# Side-chain choices in a minibinder for a CBS domain protein

The target is a CBS domain containing protein from Oscillospiraceae.

Target sequence: MNILKLLHPKACIEYLYSDCTARQTLEKMKHHGYSAVPVIDREGRFVKTVSEGDFLRFMVERGMYDIREMESYPLEKIPPKTRMRPVNVSSTVEELILLSMDQNFIPVIDDRGIFIGIVTRKDILGYCYKTIMKQNDDTETKE

Starting binder sequence: PSQEELADELFDIAEELDKFVKDAFAEGGLSKEFREQGIEALGYAENVFEYRDEGIRPTKRTARIHIKYLPELLAELKRLRAQ

In silico complex, binder last:
């Protein structure tokens, strides 16, 4: 099974460049309702994901209590608490299912690390549900 | 086939997909399902064009994976349009 069938392409999602600022990141997170956003470098390689919790943790650790103090910080200096593990475009659906138990979405990369999109836990569960229902229908069609 | 030959094949298939979807949107009369899948297909084609535009050629393995999938996607969109 080709995981590209479940892919939301890069051009259809929000992502950030690693050299953008904390302000730009927070604005995108608020606008789109995702708790985490993919970050790529200027060559298009996947770098990390970033969440609102990552910003809160960074602020607390550095004693920053005013978001304006973070406006100039580049995203690359904000460490993620949780490393979201990407999968290669050649990965199997089984690998996606296992990883989705720990991650709300899964970044997809090629052999050179180029970010091509994401697969969500919801899409993976939807695929699994349809597969289960199709198997049940096939076993119940005999008379 | 060489890496360059596979990349050319990939770009040709992506251009065919892009043209088909854009022509369908220009013609109109499309189902909601076609419009939704068509937008994603255009995004996919854009991913492929970025390999060419950025000069970052895909590996043979990556190219083969896309080449296997793109005809399936185009066929599904043609099926939806014929409804």
């Amino acid at each position: 099974m080709n995981i590209l069938k479940l892919l939301h392409p890069k051009a259809c999602i929000e992502y950030l460049y690693s050299d953008c600022t904390a302000r730009q990141t927070l604005e995108k997170m608020k606008h789109h309702g995702y708790s985490a956003v993919p970050v790529i470098d200027r060559e298009g390689r996947f770098v990390k994901t970033v969440s609102e919790g990552d910003f809160l943790r960074f602020m607390v650790e550095r004693g920053m209590y005013d978001i304006r103090e973070m406006e100039s910080y580049p995203l690359e200096k904000i460490p993620p608490k949780t490393r979201m593990r990407p999968v290669n475009v050649s990965s199997t659906v089984e690998e996606l299912i296992l990883l989705s138990m720990d991650q709300n979405f899964i970044p997809v990369i090629d052999d050179r690390g180029i970010f091509i999109g994401i697969v969500t836990r919801k899409d993976i569960l939807g695929y699994c549900y349809k597969t289960i229902m199709k198997q049940n229908d096939d076993t119940e069609t005999k008379e | 086939p060489s890496q360059e030959e596979l990349a050319d094949e990939l770009f040709d298939i992506a251009e065919e997909l892009d043209k088909f979807v854009k022509d369908a949107f220009a013609e109109g009369g499309l189902s909601k399902e076609f419009r939704e899948q068509g937008i994603e297909a255009l995004g996919y084609a854009e991913n492929v064009f970025e390999y060419r535009d950025e000069g970052i050629r895909p590996t043979k393995r990556t190219a083969r994976i896309h080449i296997k999938y793109l005809p399936e996607l185009l066929a599904e969109l043609k099926r939806l349009r014929a409804q």

All structures and outcomes here are computed rather than measured, so read every effect on binding as a prediction.

## Helix 2, helix 3 and the loop between them

Glu50Pro, in the binder's helix 2, scores far below the starting design, our first reference. Glu50 forms a salt bridge with target Lys10, whereas the variant has no reliable bound pose. Proline removes both the charge and a backbone NH that helices use for hydrogen bonding, and either loss could be responsible.

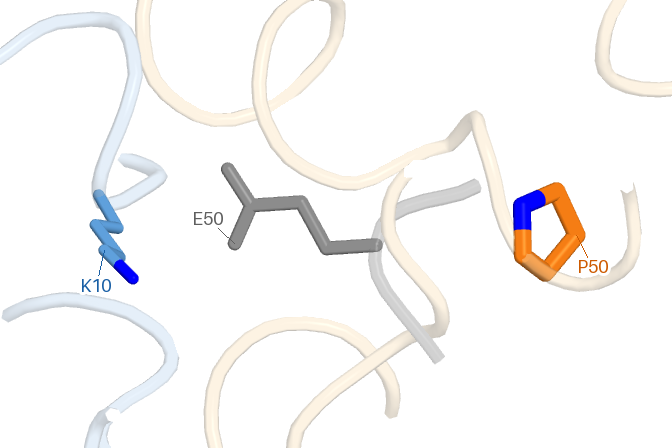
Glu50Pro laid onto the reference pose, with the old side chain in gray, the new one in orange and target Lys10 in blue. These views use one predicted model apiece and draw its polar contacts as dashes; the text counts only contacts that most of the models share.

Ile39Asn with His66Arg also comes out far behind in the prediction. In the reference, Ile39 on helix 2 grazes target Cys12, and His66 on helix 3 rests against target Leu4. The variant cannot be placed with confidence. Greater polarity may suit these nonpolar neighbors poorly, but the two effects cannot be separated.

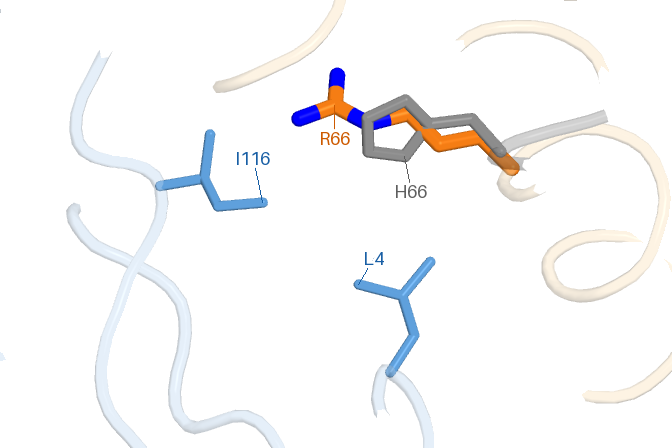
His66Arg with target Leu4 and Ile116.

Thr59Asn with Arg61Ala is predicted to impair binding severely. In the loop, Asn59 keeps the hydrogen bond to target Asp111 but loses threonine's packing against target Arg112. On helix 3, Ala61 gives up the salt bridge to that aspartate, and Thr62 loses its hydrogen bond to it too. Thinning this polar network is a plausible cause.

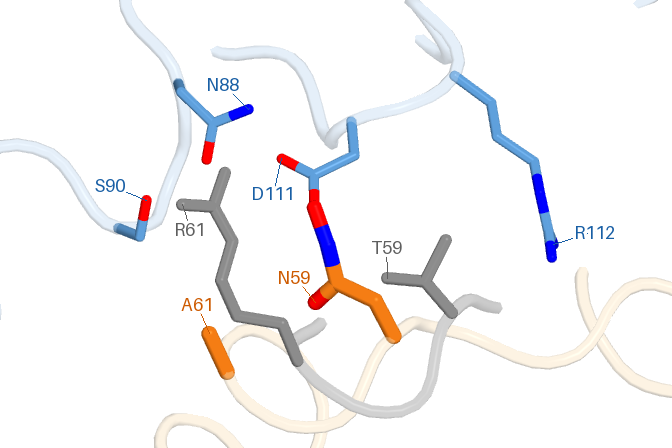
Thr59Asn and Arg61Ala with target Ser90, Asp111 and Arg112.

Glu40Ile, on helix 2, comes out ahead in the prediction and becomes the reference. Isoleucine gives up a hydrogen bond to target His8 but still lies against target Pro9. Elsewhere, Arg61 gains packing with target Ser90, while Ile65 gains packing with target Leu4 and a backbone hydrogen bond to target Asn2. A nonpolar group probably suits the proline ring better than a carboxylate, which is costly to strip of water.

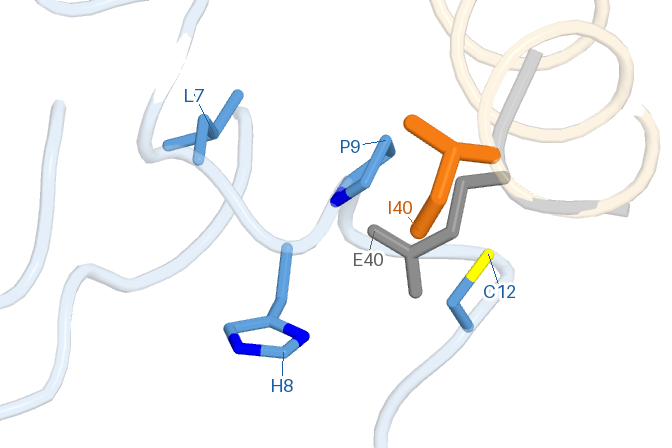
Glu40Ile with target Leu7, His8, Pro9 and Cys12.

Gly43Met with Asn47Tyr, both on helix 2, is far inferior by the score. Gly43 sits just within reach of target Pro9, Ala11 and Cys12, and Asn47 hydrogen-bonds to the backbone of target Ile116. No dependable pose emerges for the variant. Both replacements add bulk where the helix runs close to the target, so crowding is a reasonable guess.

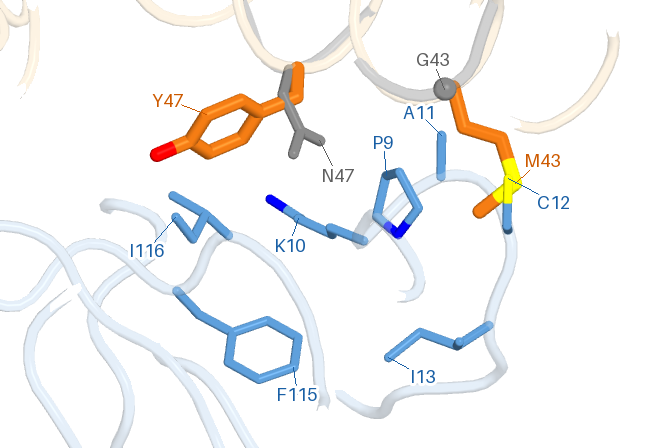
Gly43Met and Asn47Tyr laid onto the reference pose, near target Pro9, Ala11, Cys12 and Ile116.

## Along helix 3 and across to helix 2

Arg61Phe with Thr62Lys scores far below the reference. Arg61 touches target Ser90 and pairs with target Asp111, while Thr62 lies against target Asp110 and hydrogen-bonds to target Asp111. The variant's placement is uncertain. Phenylalanine cannot form the salt bridge, and lysine may be too long for threonine's space.

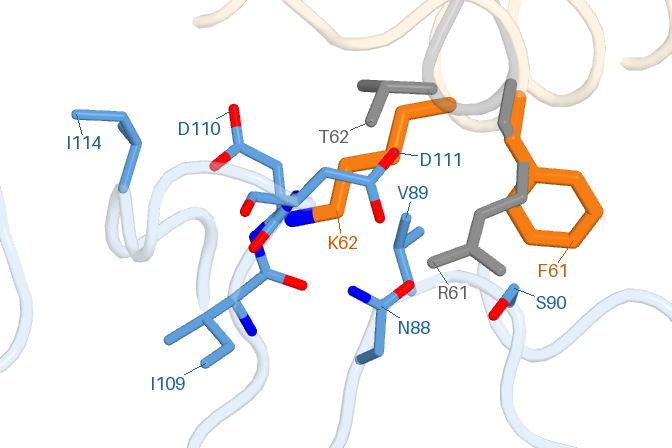
Arg61Phe and Thr62Lys laid onto the reference pose, near target Ser90, Asp110 and Asp111.

Asn47Arg with Ile65Tyr falls far behind in the prediction. The replacements put at risk Asn47's bond to the target backbone and Ile65's fit against target Leu4, Val89 and Ser90. Both new side chains are larger, but without a trustworthy pose neither can be singled out.

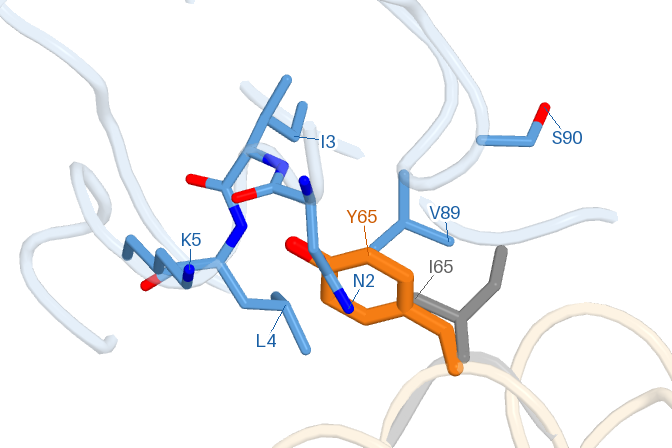
Ile65Tyr laid onto the reference pose, near target Asn2, Leu4, Val89 and Ser90.

Thr62Lys alone is predicted to impair binding greatly, so it suffices for a large drop even with Arg61 intact. Lysine might seem a natural partner for target Asp110 and Asp111, which Thr62 contacts, yet the modeled complex is again unreliable. Fit probably matters more here than complementary charge.

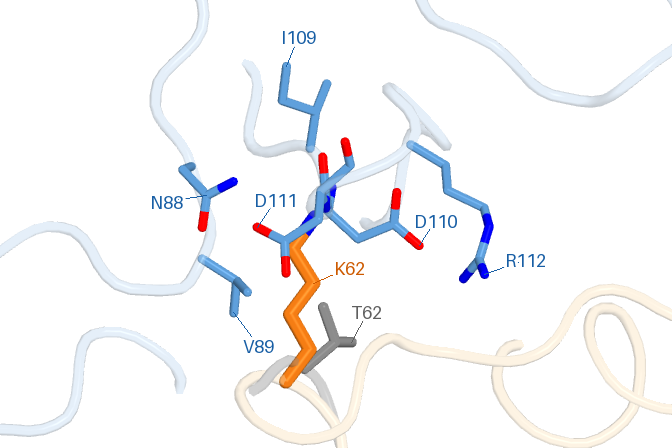
Thr62Lys laid onto the reference pose, near target Val89, Asp110 and Asp111.

Lys68Glu, farther along helix 3, is superior by the score and is carried forward. Lys68 has no stable contact with the target, and Glu68 only brushes target Asn2, so direct contacts do not explain the gain. One possibility is that negative charge suits the target's N-terminal region, which includes Lys5.

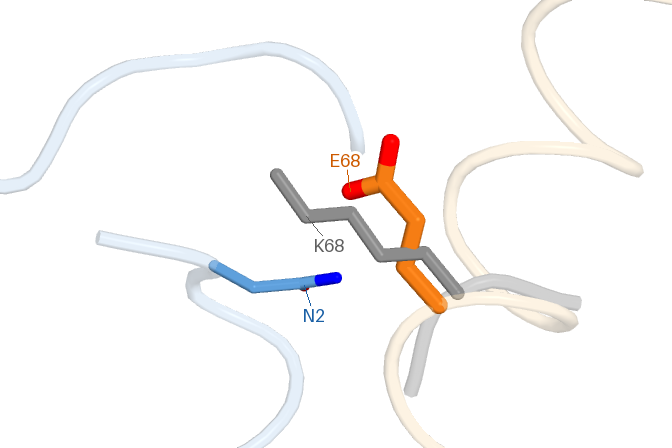
Lys68Glu with target Asn2.

Glu50Lys with Tyr69Arg scores far below this new reference. Glu50 pairs with target Lys10, and Tyr69 on helix 3 leans on target Leu4 and Lys5, but the variant finds no convincing pose. Each replacement brings positive charge toward a target lysine, so repulsion at either site could contribute.

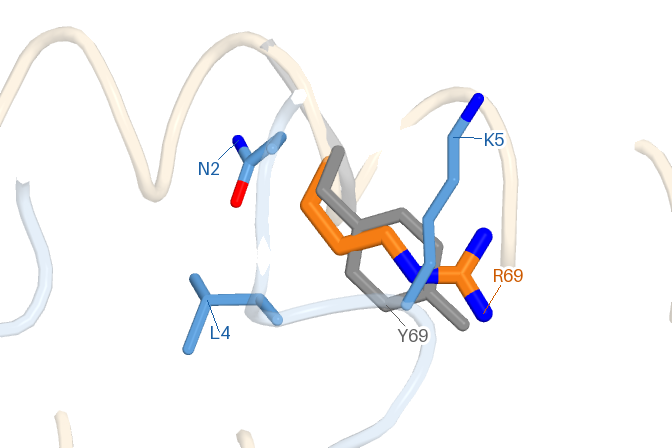
Tyr69Arg with target Asn2, Leu4 and Lys5.

## The target's N-terminal segment and its Arg112 loop

Tyr44His with Arg57Glu is predicted to improve binding, and both replacements enter the reference. On helix 2, His44 does what tyrosine does, packing against target Leu4, Leu7 and Pro9 and hydrogen-bonding to the backbone of target Leu4. Loop residue 57 keeps its backbone hydrogen bond to target Arg112, and Asn47 gains packing with target Ile116. The smaller ring may let the helix settle, or removing Arg57 may ease repulsion from the target arginine. Neither effect is isolated.

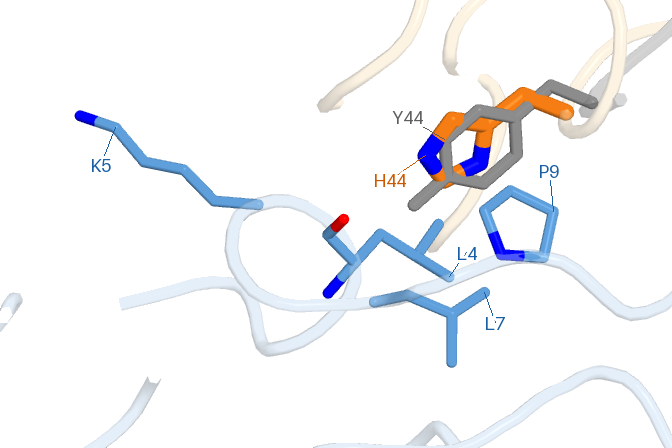
Tyr44His with target Leu4, Lys5, Leu7 and Pro9.

Ile40Leu with Leu70Phe scores about level with the reference, which stays. Leu40 trades firm packing against target Pro9 for light contact with target Leu7, His8, Pro9 and Cys12. Position 70, on helix 3, has no lasting target contact with either side chain. Thr62 loses its hydrogen bond to target Asp111, which suggests that this one bond is dispensable.

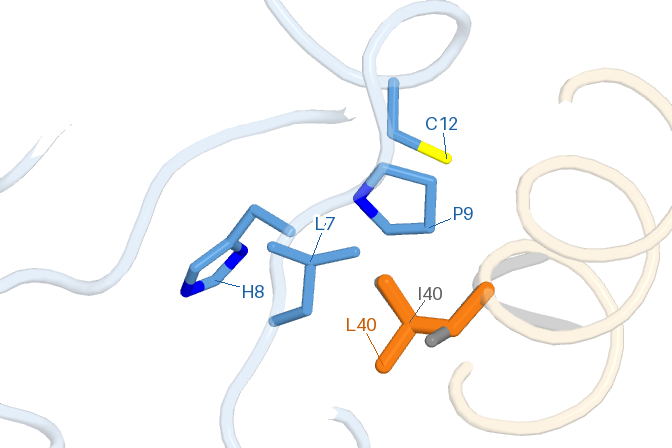
Ile40Leu with target Leu7, His8, Pro9 and Cys12.

His66Tyr leaves the prediction essentially unchanged and is not kept. Either ring rests against target Leu4, so the two appear to do the same job. Elsewhere, Glu68 gains a hydrogen bond to target Asn2 while Thr62 loses its bond to target Asp111.

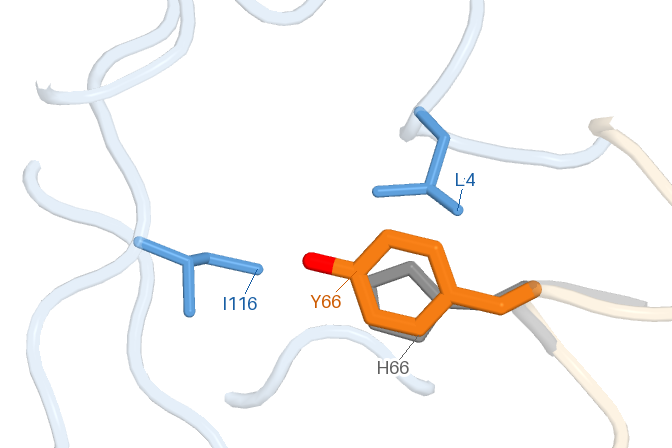
His66Tyr with target Leu4 and Ile116.

Ile56Val, in the binder's loop, roughly ties with the reference and is set aside. The shorter valine loses isoleucine's packing against target Ile114 and only skims target Arg112. That packing apparently contributes little.

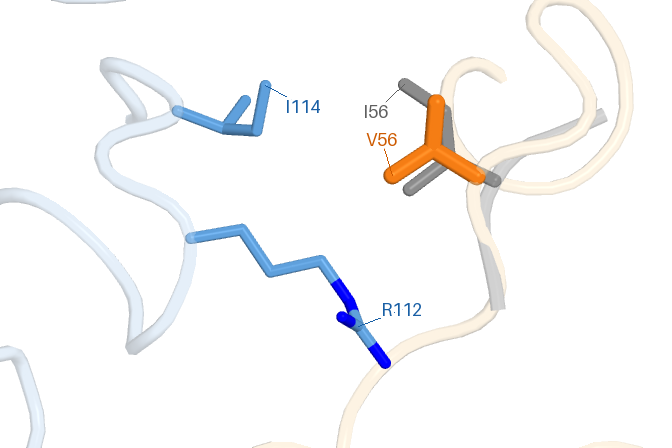
Ile56Val with target Arg112 and Ile114.

With Glu57Leu, predicted binding holds steady, and Glu57 stays. The hydrogen bond to target Arg112 persists, as it uses the binder's backbone, and Glu68 gains one to target Asn2. A negative charge at position 57 therefore seems unnecessary.

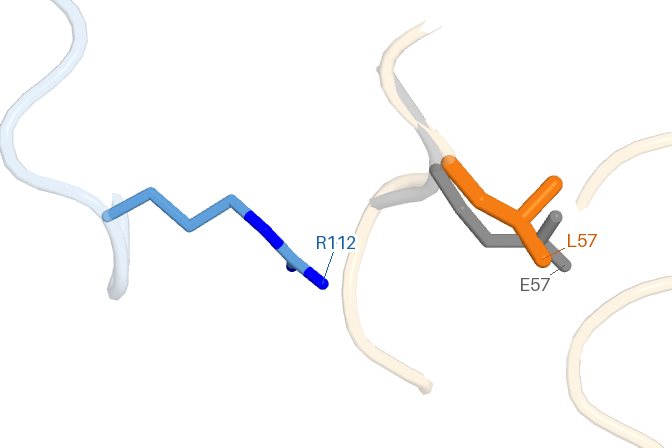
Glu57Leu with target Arg112.

Ile65Trp comes out about even in the prediction and is not adopted. Tryptophan keeps the backbone hydrogen bond to target Asn2 and the packing with target Val89 and Ser90, but leans on target Asn2 in place of Leu4. Glu68 also bonds to that asparagine. Since a large ring fits here, size at position 65 alone is unlikely to explain the drop for Asn47Arg with Ile65Tyr.

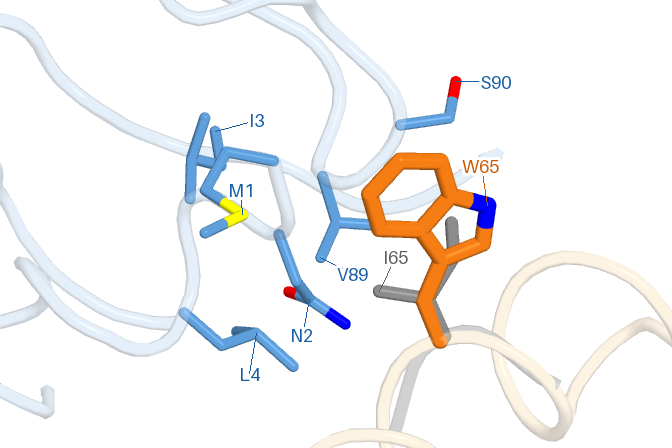
Ile65Trp with target Asn2, Leu4, Val89 and Ser90.

Glu57Gln is about equivalent by the score, so the reference stands. The backbone hydrogen bond to target Arg112 is again preserved. With glutamate, leucine and glutamine all comparable, the earlier paired gain more likely comes from His44, from losing Arg57, or from both.

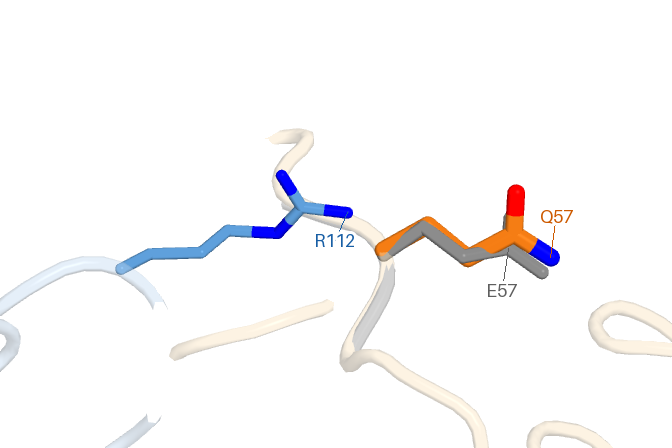
Glu57Gln with target Arg112.

Asn47Ser with His66Tyr makes no clear difference to predicted binding and is not carried forward. Ser47 loses asparagine's hydrogen bond and packing with target Ile116, touching it and target Pro9 only lightly. Tyr66 still meets target Leu4, and Glu68 gains a bond to target Asn2. Because His66Tyr is neutral alone, position 47 appears to tolerate a smaller side chain.

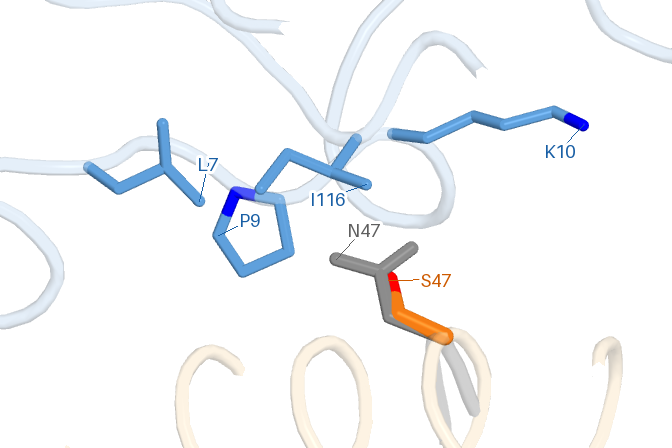
Asn47Ser with target Leu7, Pro9, Lys10 and Ile116.

## The interface as a whole

The best design of the series carries Glu40Ile, Tyr44His, Arg57Glu and Lys68Glu, and it scores far above the start. Its interface is modeled with confidence and also includes a salt bridge from binder Glu72 to target Lys5.

Final binder sequence: PSQEELADELFDIAEELDKFVKDAFAEGGLSKEFREQGIIALGHAENVFEYRDEGIEPTKRTARIHIEYLPELLAELKRLRAQ

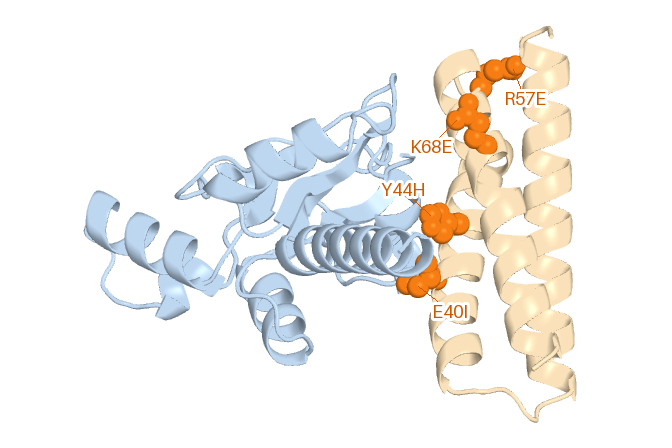
The final complex, with the target in pale blue, the binder in pale orange and the side chains that differ from the start as orange spheres.

On the binder's helix 2, the predictions favor a nonpolar side chain at position 40 against target Pro9, a ring that can hydrogen-bond at 44 beside target Leu4 and Leu7, and glutamate at 50 opposite target Lys10. They also favor keeping positions 43 and 47 small, though that evidence comes from paired replacements. Glu46 and Tyr51 contact target Ala11 and Asp110, respectively, but are never varied.

In the loop and helix 3, the favored designs keep Thr59, Arg61 and the compact Thr62 around target Asp111. They place a hydrophobic side chain at 65 against target Val89, rings at 66 and 69 against target Leu4, and glutamate rather than lysine at 68. Position 56 accepts isoleucine or valine, and position 57, which contacts the target through its backbone, accepts acidic, neutral polar or nonpolar side chains.

The predictions argue most directly against proline at 50 and lysine at 62. Paired replacements also caution against crowding helix 2, stripping away the partners of target Asp111, and bringing positive charge toward target Lys5 or Lys10.